User: The target is FAD:protein FMN transferase from Parabacteroides.

Target sequence: MAYSNYYAASGLFHGSMSSVMGTQFDILMVGSDPRLLGTVWEKVESEVQRLDKMLNRFDPESEVSFVNREAGHYPVTVGEELWNILLNCKRYNELTEGYFDITLQGFDQVLLTEEDKSIFFFSESLHIDLGGYGKGYALAKIRELLEENGIGKALVNFGNSSVLAVGTHPCGEYWPVGLDNPFTKERIADLKLCDSSLSTSGNMPSHPRHIVNPHTGTFVEDKKMVSVVSKDPVVAEILTTAFMICDDERVPVIASQFDIYEKHVYKL

Starting nanobody, numbered sequentially along the chain: EVQLVESGGGLVQAGGSLRLSCVASGIDFGTGRYAWYRQPPGNERDWVATIEGSDTSYADSVKGRFTVSRDNAKNTLYLQMNSLEPEDTATYYCWDKIFPIWGQGTLVTVSS

Structure prediction before any mutation:
């Protein structure tokens, strides 16, 4: 379900979608032209839905679902955009010492062939899952849309788990984003975002045992949350997944491979 | 401009009641997620209560004593505080999670 409203007295456009990419989606855009903002909102809505249709492994019509059904049987040629996503996921797997892994078992069980842009699974039980990538990628695409349309102040938010801040809050010098403990609801951090992206990952009361360690095949059971702030929302997204999994001593080593502004591990 | 303004704080005896209000201007309370927080003197802000749609949740320390609600026609968020204890002494803030902004705060002092 989609909703939008323009608050003329404050020059603020709010758009929202429920149950997209597994969460509530909200966008705030500052501007004085409600028709332009409404048009941008429609483009944002369409782009998020398009990416969900490409990447959602629970949608039987998605490109990823087709790969998951067929790539164990024969090499599956994918579209240019998904191909580039797969190449980036492989690179991020290497840079994170294997802790970010869309295969959940290891990229050595997947063959990517550039000649025909195909993916093949060496095991018929293998699946890819873009759940740790997709929201960050969507934020990167939305950033492009906002820039192309001259939107200089905006906040884009996938349920506080993936957030893009453009410019500053209209009432201040940064976009304030609060991180709350999902078990106790206590505020654990107040973050200040400006021209930056935030991702969080953590154990949830509603989704216990949803993060898998690809090295061991077991679920992460520690009650913790990770936040990463970086310019690139994809980097923030993949690192929060990796830091939820890796040993604490590996966090600074892996982080040194990337350009990030902040990283934090919170005990819940 | 967007503003959240709390009111209704003051001095109250232990066991008493207060109702806090948070009035929004520049936005409406009808479409978002809202919370009350409190900051005891010299301490960090603590979560008190959240309202999202018809769903409410409360910190363990206030369950059964505090009730969060809203009146969309008045664009106002409420916190009804009953059976107040000296430990409830704090500056109380409302928070809009969607348009992330704090109110200015209203002081509640509970005397023993």
């Amino acid at each position: 379900m989609a909703y939008s409203n323009y608050y003329a007295a404050s020059g603020l456009f709010h758009g929202s979608m429920s149950s997209v990419m597994g969460t509530q989606f909200d966008i705030l855009m500052v501007g004085s032209d409600p028709r332009l903002l409404g048009t941008v909102w429609e483009k944002v809505e369409s782009e998020v839905q398009r990416l969900d249709k490409m990447l959602n492994r629970f949608d039987p019509e998605s490109e990823v679902s087709f790969v998951n059904r067929e790539a164990g049987h024969y090499p599956v040629t994918v579209g240019e955009e998904l191909w580039n996503i797969l190449l980036n996921c492989k690179r991020y797997n290497e840079l994170t010492e294997g802790y970010f892994d869309i295969t959940l078992q290891g990229f050595d069980q997947v063959l990517l062939t550039e000649e025909d842009k195909s993916i093949f699974f060496f095991s018929e039980s293998l699946h890819i899952d873009l759940g740790g990538y997709g929201k960050g990628y969507a934020l990167a695409k939305i950033r492009e849309l906002l820039e192309e349309n001259g939107i200089g102040k905006a906040l884009v938010n996938f349920g506080n788990s993936s957030v893009l801040a453009v410019g500053t809050h209209p009432c201040g010098e940064y976009w304030p984003v609060g991180l709350d403990n999902p078990f106790t609801k206590e505020r654990i951090a107040d973050l200040k975002l400006c021209d930056s992206s935030l991702s969080t990952s953590g154990n949830m009361p509603s989704h216990p045992r949803h993060i898998v360690n690809p090295h061991t095949g077991t679920f992460v059971e520690d009650k913790k949350m990770v936040s990463v702030v970086s310019k690139d929302p994809v980097v923030a997204e993949i690192l929060t997944t990796a830091f939820m999994i890796c040993d604490d001593e590996r966090v600074p080593v892996i982080a040194s491979q990337f350009d990030i502004y902040e990283k934090h591990v919170y005990k819940l | 401009e967007v503003q959240l303004v709390e009111s209704g704080g003051g001095l109250v005896q232990a066991g008493g009641s207060l109702r806090l209000s948070c009035v929004a201007s520049g936005i409406d309370f009808g479409t978002g997620r809202y919370a009350w927080y409190r900051q005891p003197p010299g301490n960090e802000r603590d979560w008190v209560a959240t309202i999202e749609g018809s769903d409410t949740s409360y910190a363990d320390s206030v369950k059964g004593r505090f009730t969060v609600s809203r009146d969309n026609a008045k664009n106002t968020l409420y916190l009804q505080m009953n059976s107040l204890e000296p430990e409830d002494t704090a500056t109380y803030y409302c928070w809009d999670k969607i348009f992330p902004i704090w109110g200015q705060g209203t002081l509640v002092t509970v005397s023993s």

Reply: The structures and outcomes here all come from computation, not from an assay.

User: How does T31L affect the favourability of binding?

Reply: It is predicted to go down. In CDR1, T31 rests against target Y3, whereas leucine only grazes target Y3 and H14. Binder I98 also loses its contact with target D26. The smaller threonine may simply fit better, and the starting design remains the running best.

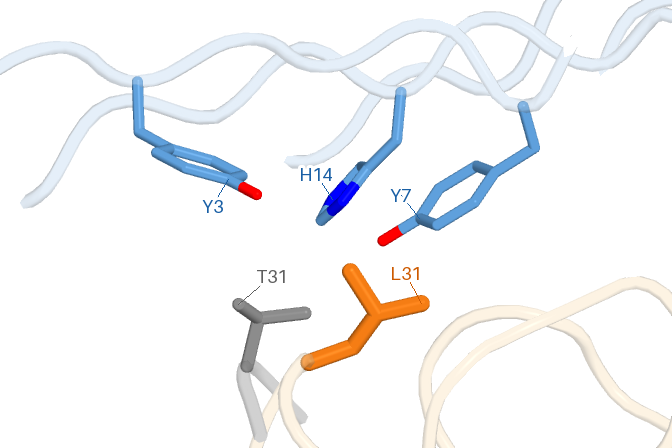
T31L beside target Y3, Y7 and H14, with the old side chain gray, the new one orange and target residues blue. In every panel, a dashed line is a polar contact in that particular model; the discussion ignores those that don't recur across predictions.

User: Is the R33T, S57Y mutant better, worse or the same as the running best?

Reply: Better, by prediction. CDR1 position 33 gives up its salt bridge to target D26, while CDR2 position 57, previously without a steady contact, now lays a tyrosine against target K185. Binder K97 gains target N160, while binder I98 and W102 lose target D26 and R187 respectively. An aromatic ring suits lysine's long hydrocarbon stem, though this pair alone cannot show which edit helps. Both are carried forward.

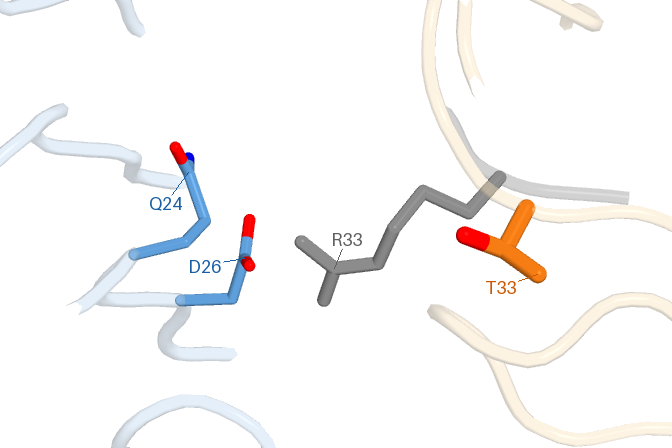
R33T with target Q24 and D26.

User: What happens to binding with I27L and F99L?

Reply: It is predicted to get much weaker. In the running best, CDR1's I27 touches target Y7, and CDR3's F99 nestles among target Y7, L12, H14 and L28, with a backbone hydrogen bond to target H169. The mutant cannot be placed reliably, so its contacts are unknown. Leucine may underfill the ring's space, but I27L could also contribute. Neither edit is kept.

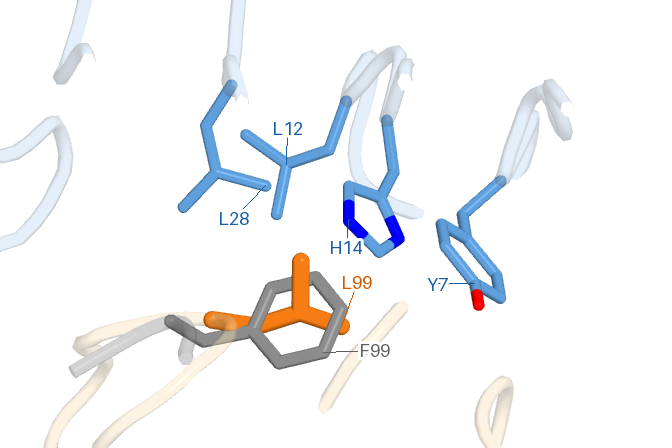
F99L with target Y7, L12, H14 and L28.

User: Would Y57D with F99E be a gain or a loss?

Reply: A large predicted loss. Acids replace the rings that meet target K185 and the patch around target L12 and L28, and no dependable binding arrangement emerges. Aspartate could in principle pair with lysine, but burying glutamate in a mostly hydrophobic patch is probably costly. The running best stands.

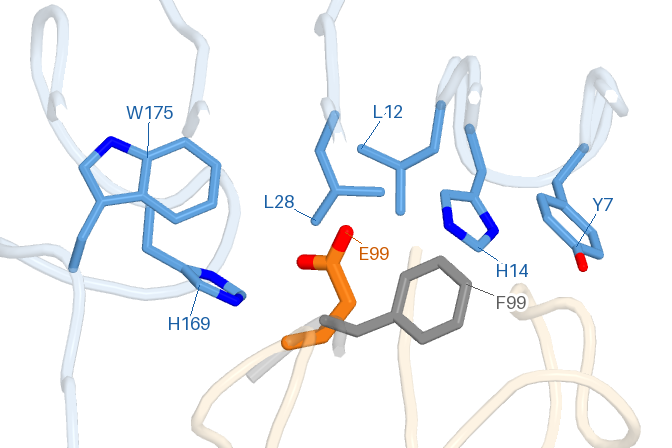
F99E, laid onto the earlier design's pose, with target Y7, L12, H14, L28, H169 and W175.

User: What does I98L do to the favourability of binding?

Reply: It goes up in the prediction. At this CDR3 position, isoleucine touches target H14, while leucine reaches both H14 and D26. Binder K97 loses target N160. Moving the side chain's branch farther from the backbone seems to improve the fit against these target strands. I98L joins the running best.

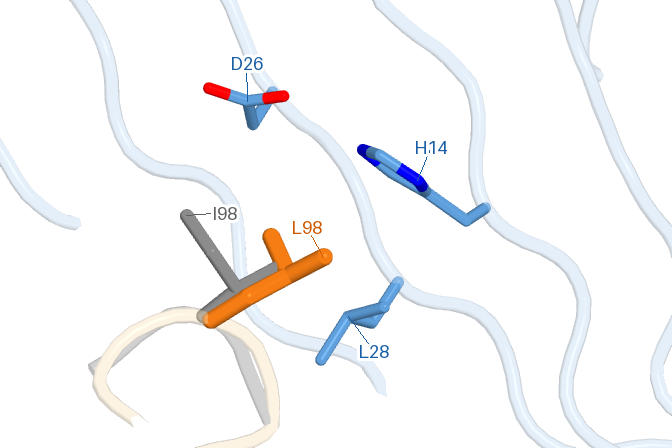
I98L with target H14, D26 and L28.

User: How does the G26Y, D28Y mutant compare with the running best?

Reply: It is predicted to be far worse. In CDR1, G26 makes a backbone hydrogen bond to target S10, and D28 leans on target Y7. Afterwards, Y26 meets target Y7 and Y28 has no lasting partner, while binder V2 picks up contact with Y7 and the bond to S10. Two bulky rings may force this edge into a poorer arrangement. Both edits are dropped.

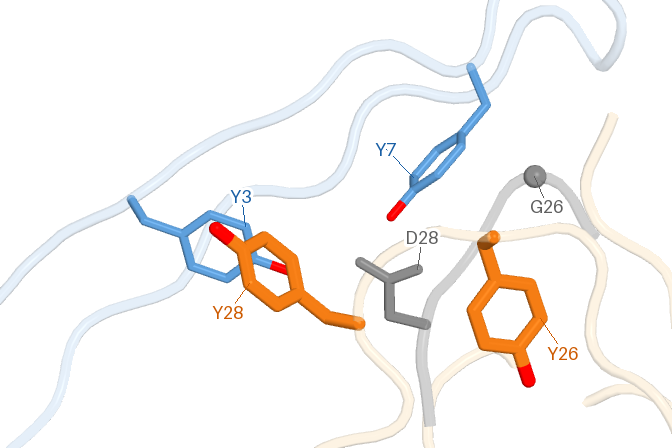
G26Y and D28Y with target Y3 and Y7, the old binder laid onto the new pose.

User: What happens if we go with L98I and F99V?

Reply: Modelled binding gets much weaker. L98 covers target H14 and D26, and F99 covers target Y7, L12 and L28, but the mutant has no trustworthy placement to compare. Since earlier designs tolerate I98, the likelier cause is valine being too short to replace the ring. L98 and F99 stay.

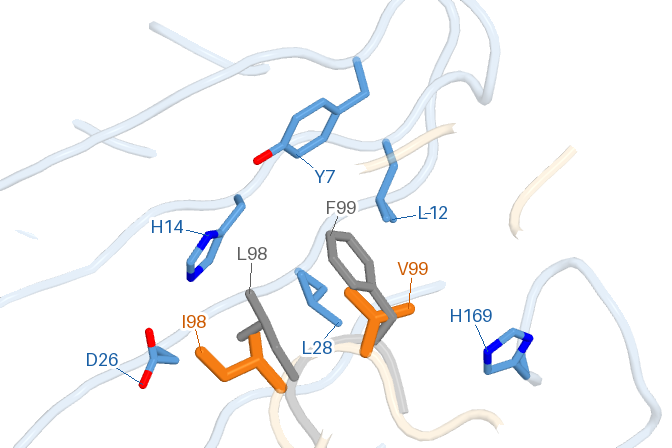
L98I and F99V with target Y7, L12, H14, D26, L28 and H169.

User: Are G30I and G32N together a gain or a loss?

Reply: A predicted gain. Neither CDR1 glycine holds a steady target contact. The new I30 only brushes target Y3, Y7 and H14, and N32 finds no lasting partner. Elsewhere, binder D28 gains a hydrogen bond to target N5, and binder K97 regains target N160. The edited residues' own contacts explain little, though replacing flexible glycines may steady the loop. Both edits enter the running best.

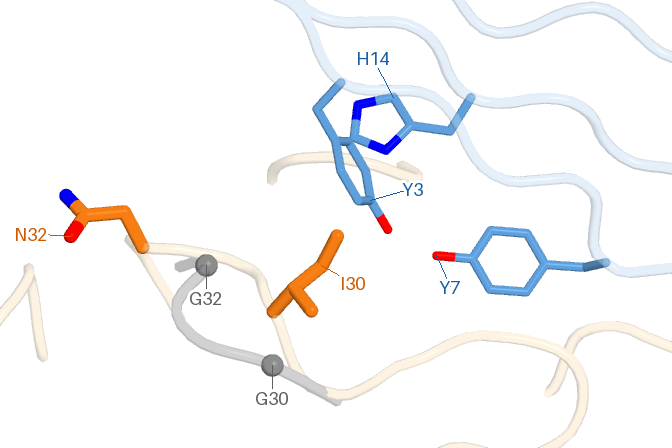
G30I and G32N with target Y3, Y7 and H14.

User: How is the favourability of binding affected by Y57S?

Reply: It is computed to fall sharply. Tyrosine lies against target K185, which serine scarcely reaches. Binder E52 also loses its salt bridge to that lysine, and binder D28 and K97 lose target N5 and N160 respectively. This lone reversal shows that Y57 matters here, perhaps by holding the lysine in place for E52. Y57 is retained.

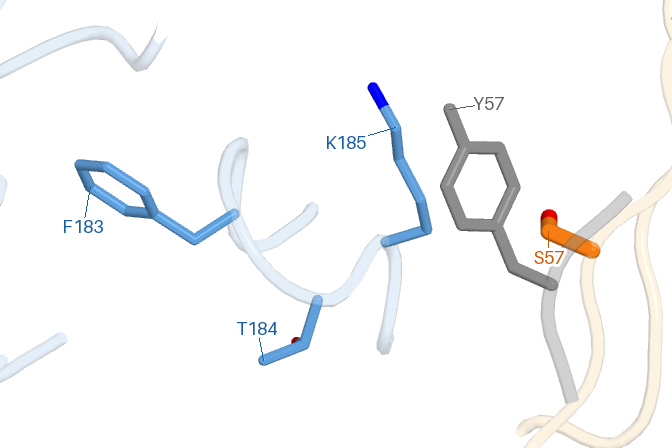
Y57S with target F183, T184 and K185.

User: Is F99M better, worse or the same as the running best?

Reply: Worse, as modelled. Methionine preserves the backbone hydrogen bond to target H169 and the contact with target L28, but loses target Y7, L12 and H14. A flexible hydrophobic chain apparently cannot cover this patch as a broad, flat ring does. F99 stays.

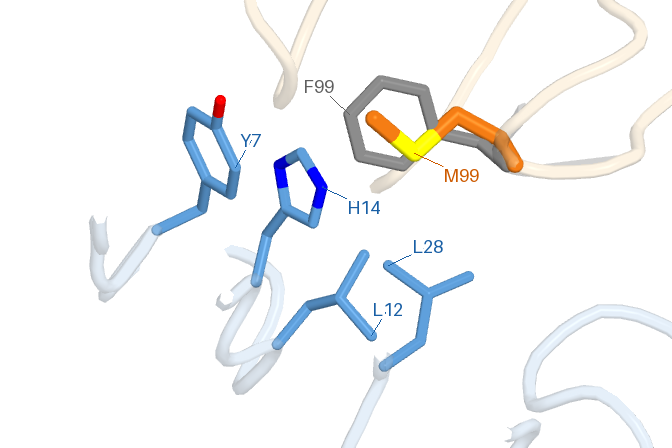
F99M with target Y7, L12, H14 and L28.

User: What happens to binding with G26Q and P100A?

Reply: It is expected to weaken. Position 26 trades its backbone hydrogen bond to target S10 for contact with target A9. In CDR3, alanine keeps proline's backbone bond to target H169 and contact with target P176, but loses target L155 and W175. Binder V2 gains target S10, binder D28 hydrogen-bonds to target Y7, and binder K97 loses target N160. Reduced hydrophobic packing is a plausible cause, though either edit could be responsible. Neither is kept.

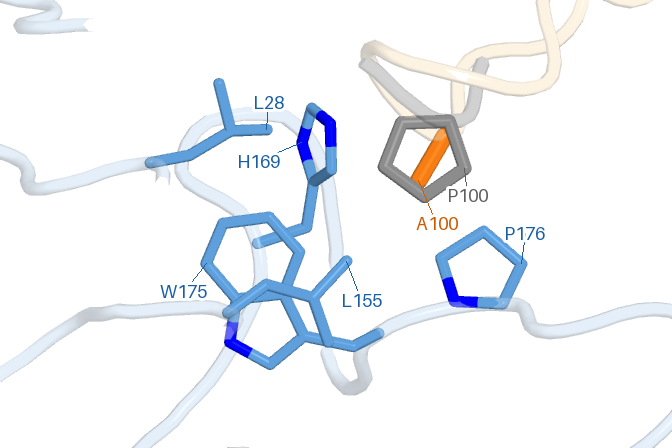
P100A with target L28, L155, H169, W175 and P176.

User: Would E52Y with P100R be a gain or a loss?

Reply: A large computed loss, and the nanobody sits differently. CDR2 position 52 abandons its salt bridge to target K185, instead meeting target H169, G172, Y174 and P176 and hydrogen-bonding to Y174's backbone. Position 100 leaves the site around target L155 and W175 for target S10. Arginine may be too large and polar for proline's place, and the new contacts apparently do not compensate. The running best is unchanged.

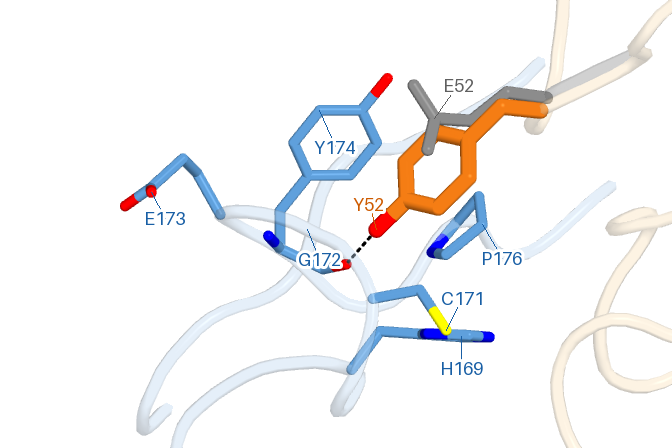
E52Y with target H169, G172, Y174 and P176, the old binder laid onto the new pose.

User: How do K97T and P100Y affect the favourability of binding?

Reply: It drops steeply in the prediction. These CDR3 edits remove the lysine touching target N160 and the proline fitted against target L155, W175 and P176. The resulting complex is too uncertain to assign contacts. Tyrosine may crowd the site or alter the loop's shape, but its effect cannot be separated from K97T. Both are discarded.

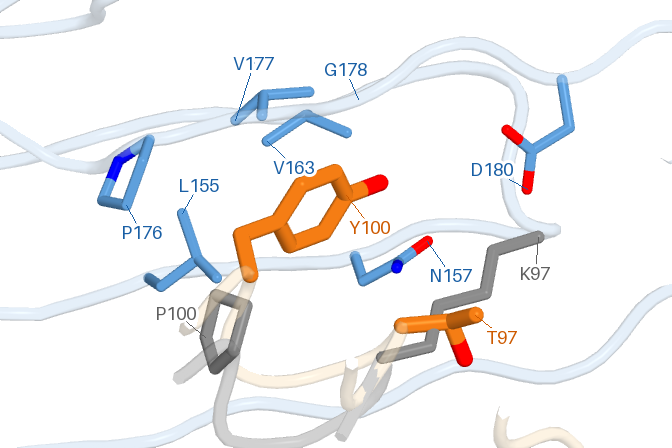
K97T and P100Y with target L155, N157, V163, P176 and D180.

User: Is the F99R, P100Q mutant better, worse or the same?

Reply: Far worse, by prediction. Polar side chains replace the neighbours that cover target L12, L28, L155 and W175, and no convincing pose is found. Losing hydrophobic packing and proline's rigidity together is a likely explanation. Neither edit is carried forward.

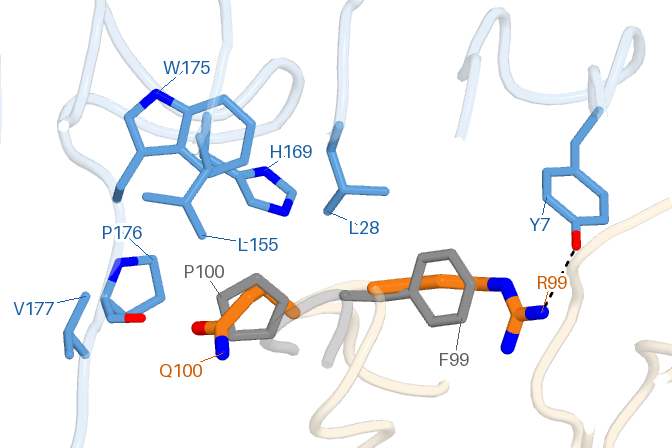
F99R and P100Q with target Y7, L28, L155, H169, W175 and P176.

User: Which design is best overall, and what does this target want?

Reply: The best carries G30I, G32N, R33T, S57Y and I98L. It is predicted to bind far better than the start, with a confidently modelled interface.

Its sequence: EVQLVESGGGLVQAGGSLRLSCVASGIDFITNTYAWYRQPPGNERDWVATIEGSDTYYADSVKGRFTVSRDNAKNTLYLQMNSLEPEDTATYYCWDKLFPIWGQGTLVTVSS

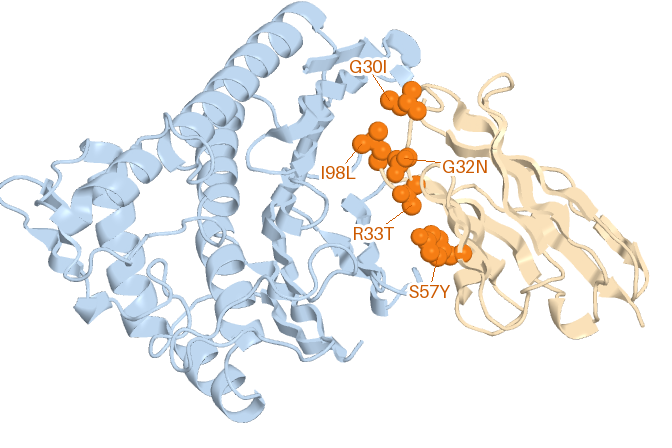
The final complex, with the target pale blue, the binder pale orange and side chains that differ from the start as orange spheres.

The predictions favour a closely fitted hydrophobic CDR3: leucine at 98 against target H14 and D26, phenylalanine at 99 across target Y7, L12, H14 and L28, and proline at 100 against target L155, W175 and P176. The latter two also make backbone hydrogen bonds to target H169.

At target K185, they favour an aromatic ring at binder 57 alongside the acid at 52. Framework Y37 and W47 meet the same target loop, though neither is tested by an edit. In CDR1, they favour keeping G26, I27, D28 and T31 and adding I30 and N32 as a pair, while the salt bridge from R33 appears dispensable.

They argue against serine at 57, leucine at 31 and paired tyrosines at 26 and 28. Every mutant replacing F99 or P100 also fares worse, although only F99M tests either position alone.